Target, a DUF402 domain-containing protein from Chloroflexota: MITVVKQNPLGEAKVQYQGEIVERTSHKVIIQAYWSRTTKNLGYTSFEPGDRFIEYYYSNRWFNIFDIASTDGERKGWYCNIAEPAVIFDNRIEQVDLLLDVWVTPKGETLILDEDE

Starting nanobody, numbered sequentially along the chain: QVQLQESGGGLVQAGGSLRLSCAASERTIGKYAIGWFRQAPGREREFLAQISRSGREAYYAESVKDRTTISRDNAKNTVYLEMNNLNADDTGIYFCAARDPGWSPIWADWAYWGQGTQVTVSS

This is the structural model for those sequences.
């Protein structure tokens, strides 16, 4: 098990959860986690308790990628965060979110989230 | 910390329409994605609609999407909710809320809430 700590640009660490390591290399870790919060409705998609998140973290890339599927394996899409490179420890991943995100549908359509950059 | 103020509530006849406004303190509405919610007595608060900061993306609860429009005019510091074909089930307190701009949408909560405006639909 590995702990993920999400930070905002001000250094606040309000989001923390655990996942199972699927793959680990020198600059990448892939984890499997599940949505454990209450239902989150974003409009273009929703996240339900038990939805599976395959999360890709990079210590040398300025983003992460979540591959998201429902409990029965149906893909909901990909959530891509622009973020500082992850700081990866043996049992912990820390990452600062930079507040620019992209949603990609299973059909390949892209939505830039909170686009007012 | 932003303060939100709703206006435009009141008594409306069944079959009629409402138009609610949400304004932000210090004319800062444009910094926020805004959602509209409502709460009938004894029930949980219900999501109705949300709009992105630019106004380019809007999303609606399925139960109201055919008769509801959310829009914004950031220059006027205002987000609007329009709803048509009202019925008694639309009676309740309507709230606007701002999403915490310090977090990406997947992590962000509806952090700042107005006081609400009462809408009463007469039969």
């Amino acid at each position: 098990m590995i702990t993920v700590v999400k930070q905002n640009p001000l250094g606040e660490a309000k989001v923390q959860y655990q996942g199972e390591i699927v793959e680990r290399t020198s600059h990448k870790v892939i984890i499997q986690a599940y949505w454990s919060r209450t239902t989150k409705n974003l409009g273009y998609t929703s996240f339900e308790p038990g939805d599976r998140f395959i999360e890709y973290y990079y210590s040398n890339r300025w983003f992460n990628i979540f591959d998201i599927a429902s409990t029965d394996g149906e893909r909901k899409g990909w959530y891509c965060n622009i973020a500082e490179p992850a700081v990866i420890f043996d049992n912990r991943i820390e990452q600062v979110d930079l507040l620019l995100d992209v949603w990609v549908t299973p059909k390949g359509e892209t939505l830039i989230l909170d686009e007012d950059e | 910390q932003v303060q939100l103020q709703e206006s435009g509530g009141g008594l409306v006849q069944a079959g009629g329409s409402l138009r609610l406004s949400c304004a932000a303190s210090e004319r800062t509405i444009g910094k926020y994605a805004i959602g509209w919610f409502r709460q009938a007595p004894g029930r949980e608060r219900e999501f109705l609609a949300q709009i992105s900061r630019s106004g380019r993306e809007a999303y609606y609860a399925e139960s109201v999407k055919d008769r509801t429009t959310i829009s914004r005019d950031n220059a006027k510091n205002t987000v609007y909710l329009e709803m048509n074909n009202l019925n008694a089930d639309d009676t309740g307190i309507y709230f606007c809320a701002a999403r915490d701009p310090g977090w990406s949408p997947i992590w962000a909560d509806w952090a700042y809430w107005g006081q609400g405006t009462q809408v009463t639909v007469s039969s």

All structures and outcomes here come from computational predictions of the binding interface, and none is measured.

## Mutant 1: I106L

I106L, applied to the starting nanobody, yields a binder predicted to be looser. In CDR3, I106 nestles against target aromatics W35, F47, F66 and Y79. Leucine keeps most of these and adds a backbone hydrogen bond to target K40, but loses W35, suggesting that shape matters here as well as hydrophobicity. The starting design remains the current lead.

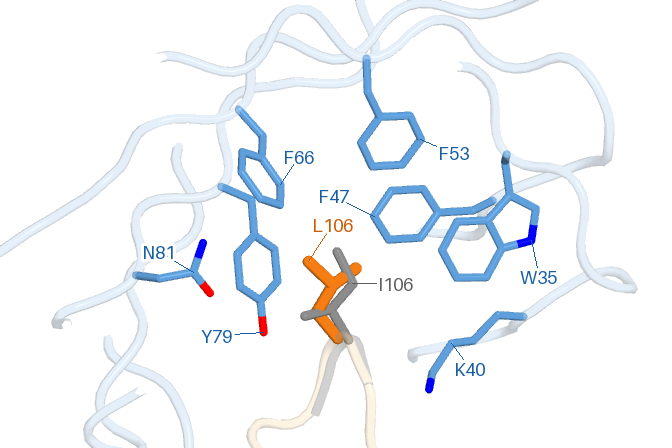
I106L, with the old side chain in gray, the new one in orange, and target residues including W35, F47, F66 and Y79 in blue. Here and below, any dashes link polar atoms that lie close in one sampled model; a bond that most other predictions lack is treated as absent in the text.

## Mutant 2: S52I and P101V

The mutant carrying S52I and P101V outperforms the current lead in predicted binding. In CDR2, S52 has no stable contact, whereas isoleucine rests against target E115. In CDR3, P101 only grazes target L99, and valine makes no lasting contact. The binder's framework F47 also gains packing against target N41, L42 and G43. The added packing may explain the gain, though neither edit can be credited alone. Both are carried forward.

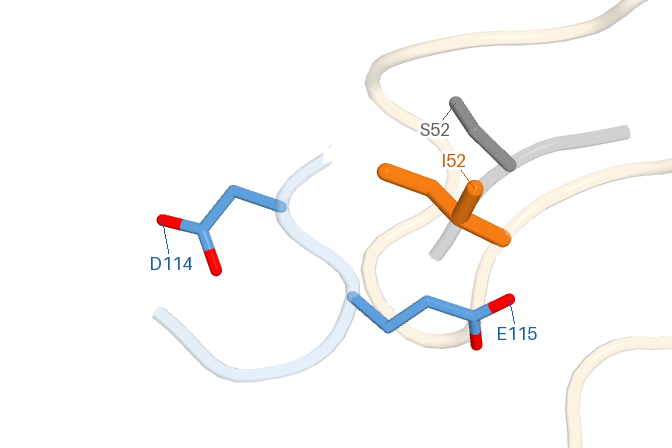
S52I beside target D114 and E115.

## Mutant 3: A33P and E57N

Together, A33P and E57N leave predicted affinity about unchanged. Neither position 33 in CDR1 nor position 57 in CDR2 engages the target consistently, before or after editing. The pair is not kept.

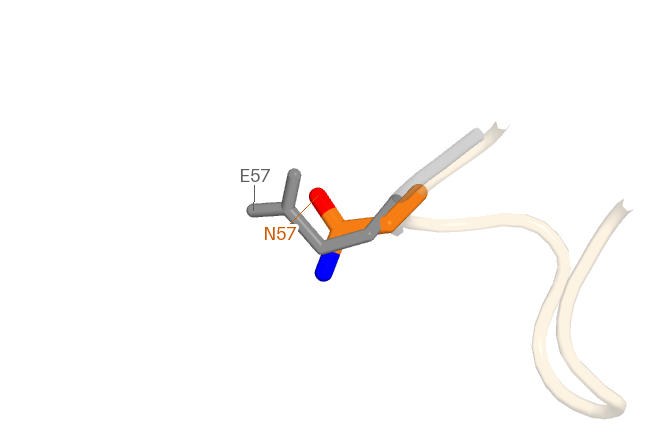
E57N, with no target residue close enough to draw.

## Mutant 4: R99H and P105D

R99H and P105D, both in CDR3, yield a binder expected to be looser. Binder position 99 has no stable contact either way. D105 keeps proline's backbone hydrogen bond to target K40 and adds contacts with target L42 and Y44, but puts a negative charge near target E115. Binder S104 also loses its hydrogen bond to target D101, and binder I106 its packing against target W35. Repulsion and a disturbed loop may outweigh the new contacts.

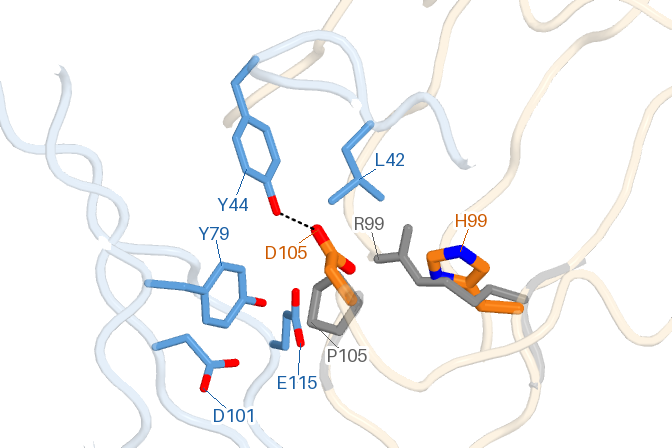
P105D and R99H with target L42, Y44, Y79, D101 and E115.

## Mutant 5: I106T

The I106T mutant falls far short of the current lead in predicted binding. Threonine is branched like isoleucine but smaller and polar, so it probably suits the aromatic cluster of target W35, F47, F66 and Y79 poorly. The mutant cannot be placed reliably on the target, leaving its contacts unknown.

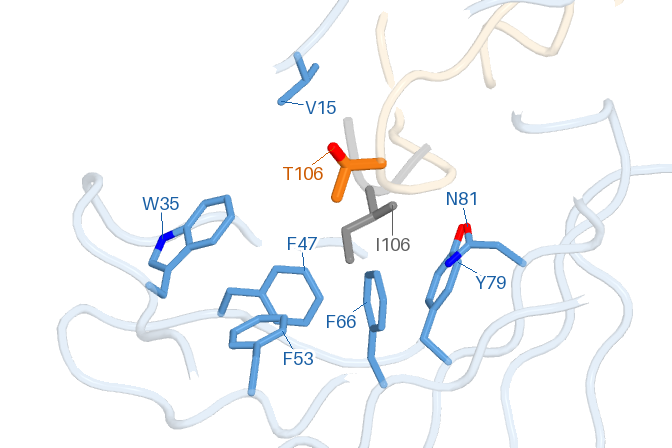
I106T among target W35, F47, F53, F66 and Y79.

## Mutant 6: R99H

On its own, R99H sharply lowers predicted affinity, and no trustworthy binding mode emerges. Binder R99 has no persistent target partner in the current lead, so direct contacts do not explain the loss.

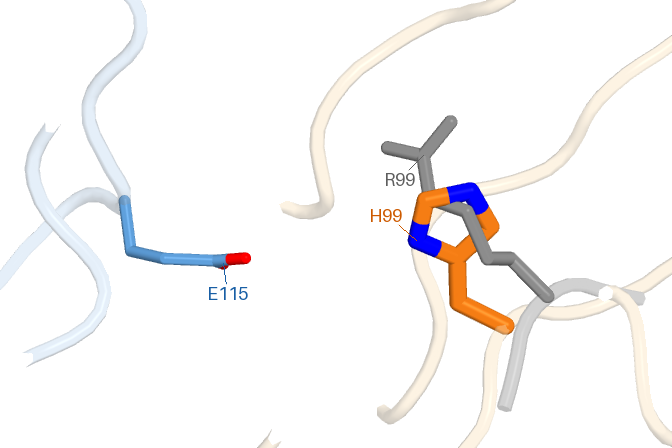
R99H near target E115.

## Mutant 7: Y59R and S104A

Y59R and S104A yield a binder modelled as far looser, with no dependable placement. In the current lead, CDR2 Y59 lies against target Y44 and L111, and CDR3 S104 hydrogen-bonds to target D97 and D101. Arginine brings charge to a largely hydrophobic patch, while alanine removes the bonding hydroxyl. Either or both could be responsible.

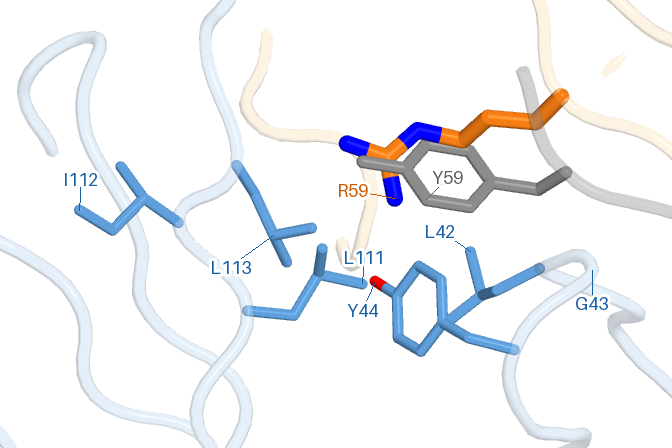
Y59R with target L42, G43, Y44, L111, I112 and L113.

## Mutant 8: W103Y and S104N

With W103Y and S104N, the binder is predicted to underperform the current lead by a wide margin. In CDR3, W103 spreads across target K6 to N8 and E12 to V15. Tyrosine offers a smaller ring, and asparagine may be too long to reproduce serine's bonds to target D97 and D101. The complex is too uncertain to show new contacts, and the two effects cannot be separated.

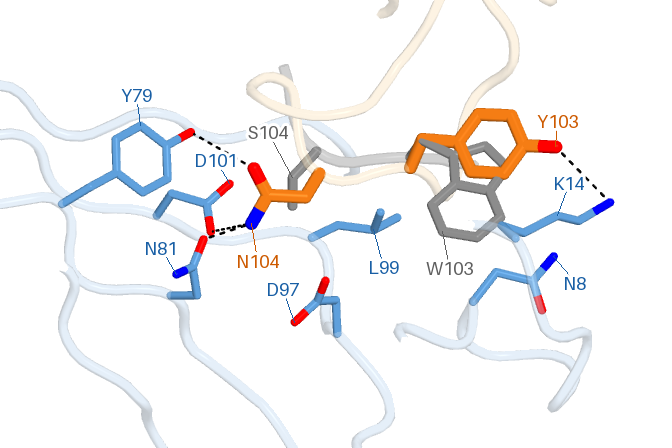
W103Y and S104N with target N8, K14, D97, L99 and D101.

## Mutant 9: P105D

P105D alone greatly lowers computed affinity. Aspartate again adds packing against target L42 and a hydrogen bond to target Y44, this time with its charge near target D114. The binder again loses S104's bond to target D101 and I106's contact with target W35, suggesting that an acid beside this acidic stretch unsettles CDR3. The contacts do not explain why P105D and R99H each fare worse alone than together.

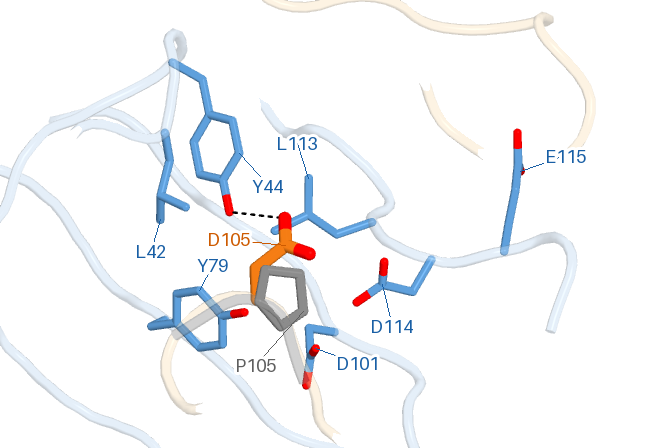
P105D with target L42, Y44, Y79, D101, D114 and E115.

## Mutant 10: S104W and I106T

Applied together, S104W and I106T yield a far looser predicted binder with no reliable bound arrangement. Tryptophan puts bulk where serine bonds to target D97 and D101, and threonine puts polarity against the target's aromatic cluster. I106T is already very damaging alone, so this says little about S104W.

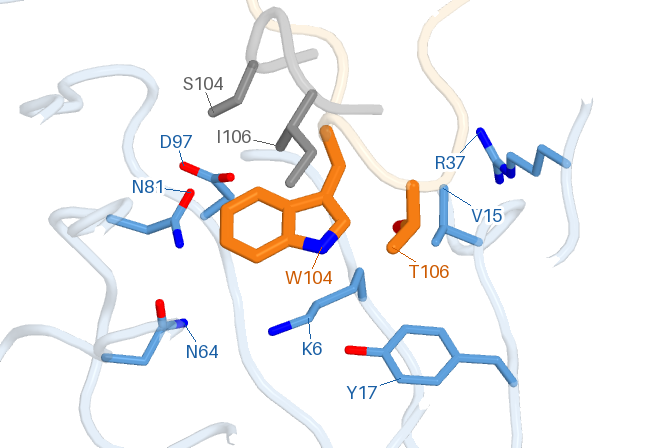
I106T and S104W laid onto the earlier design's pose, with target K6, V15, Y17, R37, N64, N81 and D97.

## Mutant 11: D100S

The binder carrying D100S trails the current lead in modelled binding. In CDR3, D100 forms a salt bridge with target K14, and neutral serine finds no replacement partner. Packing of binder Y59 against target L111 and of binder I106 against target W35 also disappears, so the aspartate may help seat the wider interface.

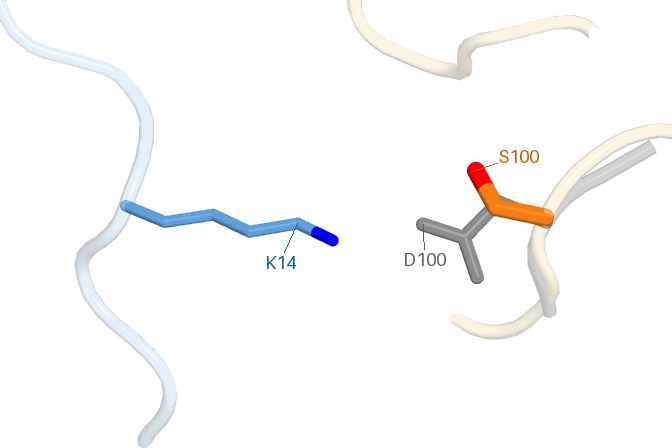
D100S beside target K14.

## Mutant 12: D100T

D100T lowers predicted affinity steeply. Like serine, threonine gives up the salt bridge to target K14. Binder D109 loses its own bridge to that lysine, and binder S104 and I106 lose hydrogen bonds to target D97 and Y79, respectively. These polar losses may explain the larger drop, despite some new packing elsewhere.

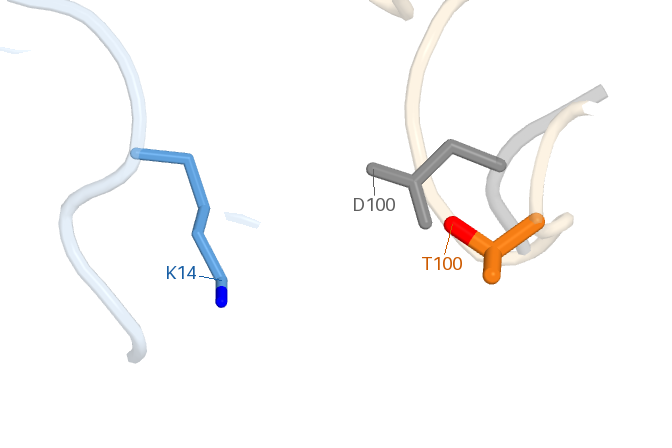
D100T beside target K14.

## Mutant 13: A33P

A33P, applied alone, yields a binder predicted to be tighter. Alanine has no regular contact and proline only brushes target E115, so contacts explain little. Proline may instead restrict the CDR1 backbone in a useful way. The neutral result of mutant 3 now suggests that E57N offsets this benefit. A33P joins the current lead.

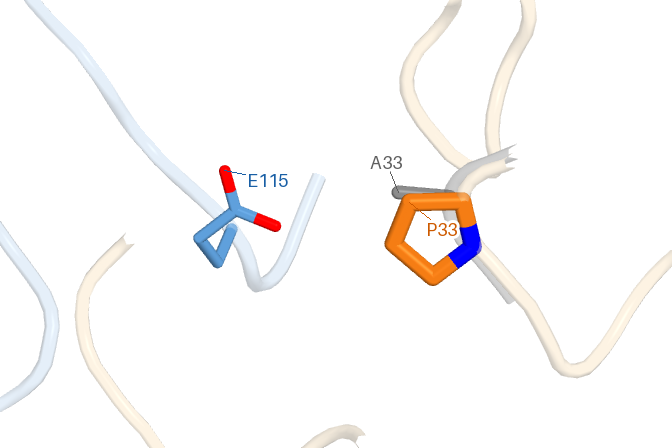
A33P near target E115.

## Mutant 14: D100Y and G102W

The mutant with D100Y and G102W is expected to underperform the current lead in binding. Tyrosine forfeits the salt bridge to target K14. In CDR3, G102's backbone hydrogen bond to target N8 gives way to tryptophan packing against target N8 and P9. CDR2 gains contacts, but binder W103 loses target K6 and A13, and binder S104 loses target D97. The result fits the other D100 replacements, though G102W may contribute.

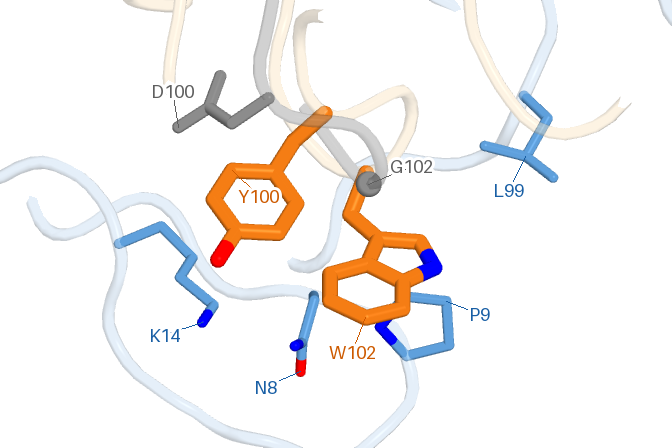
G102W and D100Y with target N8, P9, K14 and L99.

## Mutant 15: R99K and D100S

R99K and D100S together cause a large fall in predicted affinity. In the current lead, R99 now forms a salt bridge with target E115, alongside D100's bridge to target K14, and both vanish. Lysine keeps the positive charge, so arginine's reach or hydrogen-bonding geometry may matter, although D100S carries its own cost in mutant 11.

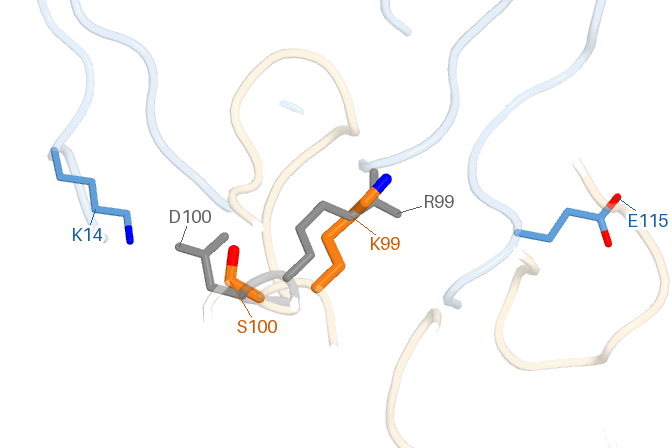
R99K and D100S with target K14 and E115.

## Mutant 16: P33K

P33K yields a binder computed to be much looser, with no convincing bound position. Proline sits at the edge of contact with target E115, where a lysine might seem a natural partner. That alanine and proline are both tolerated suggests that this position needs a compact side chain.

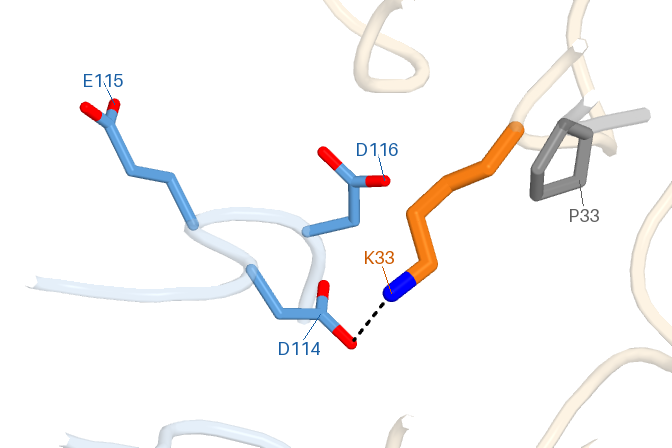
P33K near target D114, E115 and D116.

## Mutant 17: G102R and A111D

Carrying G102R and A111D, the binder outperforms the current lead in predicted binding. Unlike tryptophan, R102 preserves glycine's backbone hydrogen bond to target N8, and it adds packing against target L10 and a salt bridge with target E12. Binder position 111, also in CDR3, has no stable contact before or after. Binder D100 loses its bridge to target K14, so that bridge is evidently dispensable in this setting. The contacts point toward arginine, but neither edit is tested alone. Both are kept.

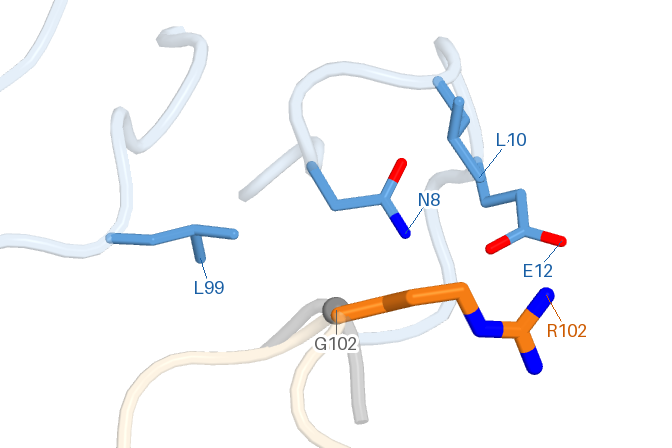
G102R with target N8, L10, E12 and L99.

## Overall best design

Mutant 17 is the best design, combining A33P, S52I, P101V, G102R and A111D. It is predicted to bind far better than the starting nanobody, and its interface is modelled with confidence.

Final sequence: QVQLQESGGGLVQAGGSLRLSCAASERTIGKYPIGWFRQAPGREREFLAQIIRSGREAYYAESVKDRTTISRDNAKNTVYLEMNNLNADDTGIYFCAARDVRWSPIWADWDYWGQGTQVTVSS

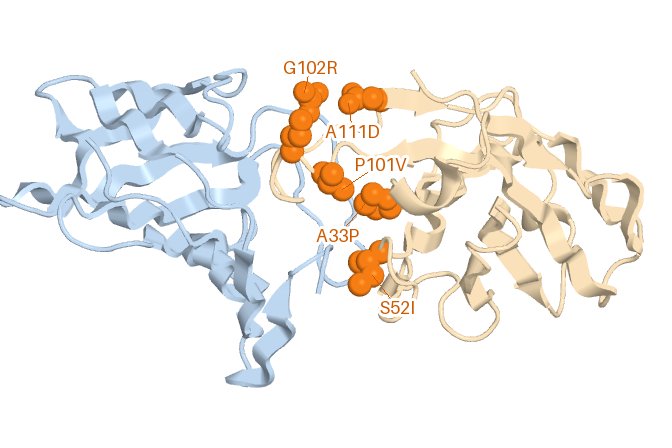
The whole final complex, with the target in pale blue, the binder in pale orange, and side chains that differ from the start as orange spheres.

## What this target wants

The predictions favor an interface carried by CDR3. At its core, binder W103 covers target K6 to N8 and E12 to V15, the small hydroxyl side chain of S104 bonds to target D97 and D101, and I106 fits against target W35, F47, F66 and Y79. Binder W107, never edited, adds packing against target K6, V15, Y17 and F66. Outside CDR3, the binder's aromatic F47 and Y59 together cover target N41 to Y44 and L111.

Around that core, the predictions favor complementary charges. Binder R102 pairs with target E12, binder R99, R53 and R56 with target E115, D116 and E117, respectively, and binder D109 with target K14. Aspartate is preferred at binder position 100, and a compact residue, particularly proline, at 33.

The predictions disfavor leucine or threonine at binder position 106, aspartate at 105 beside the target's acidic end, histidine at 99 and lysine at 33. Replacing binder Y59, W103 or S104 also looks risky, as does lysine at 99, though that evidence comes only from paired edits.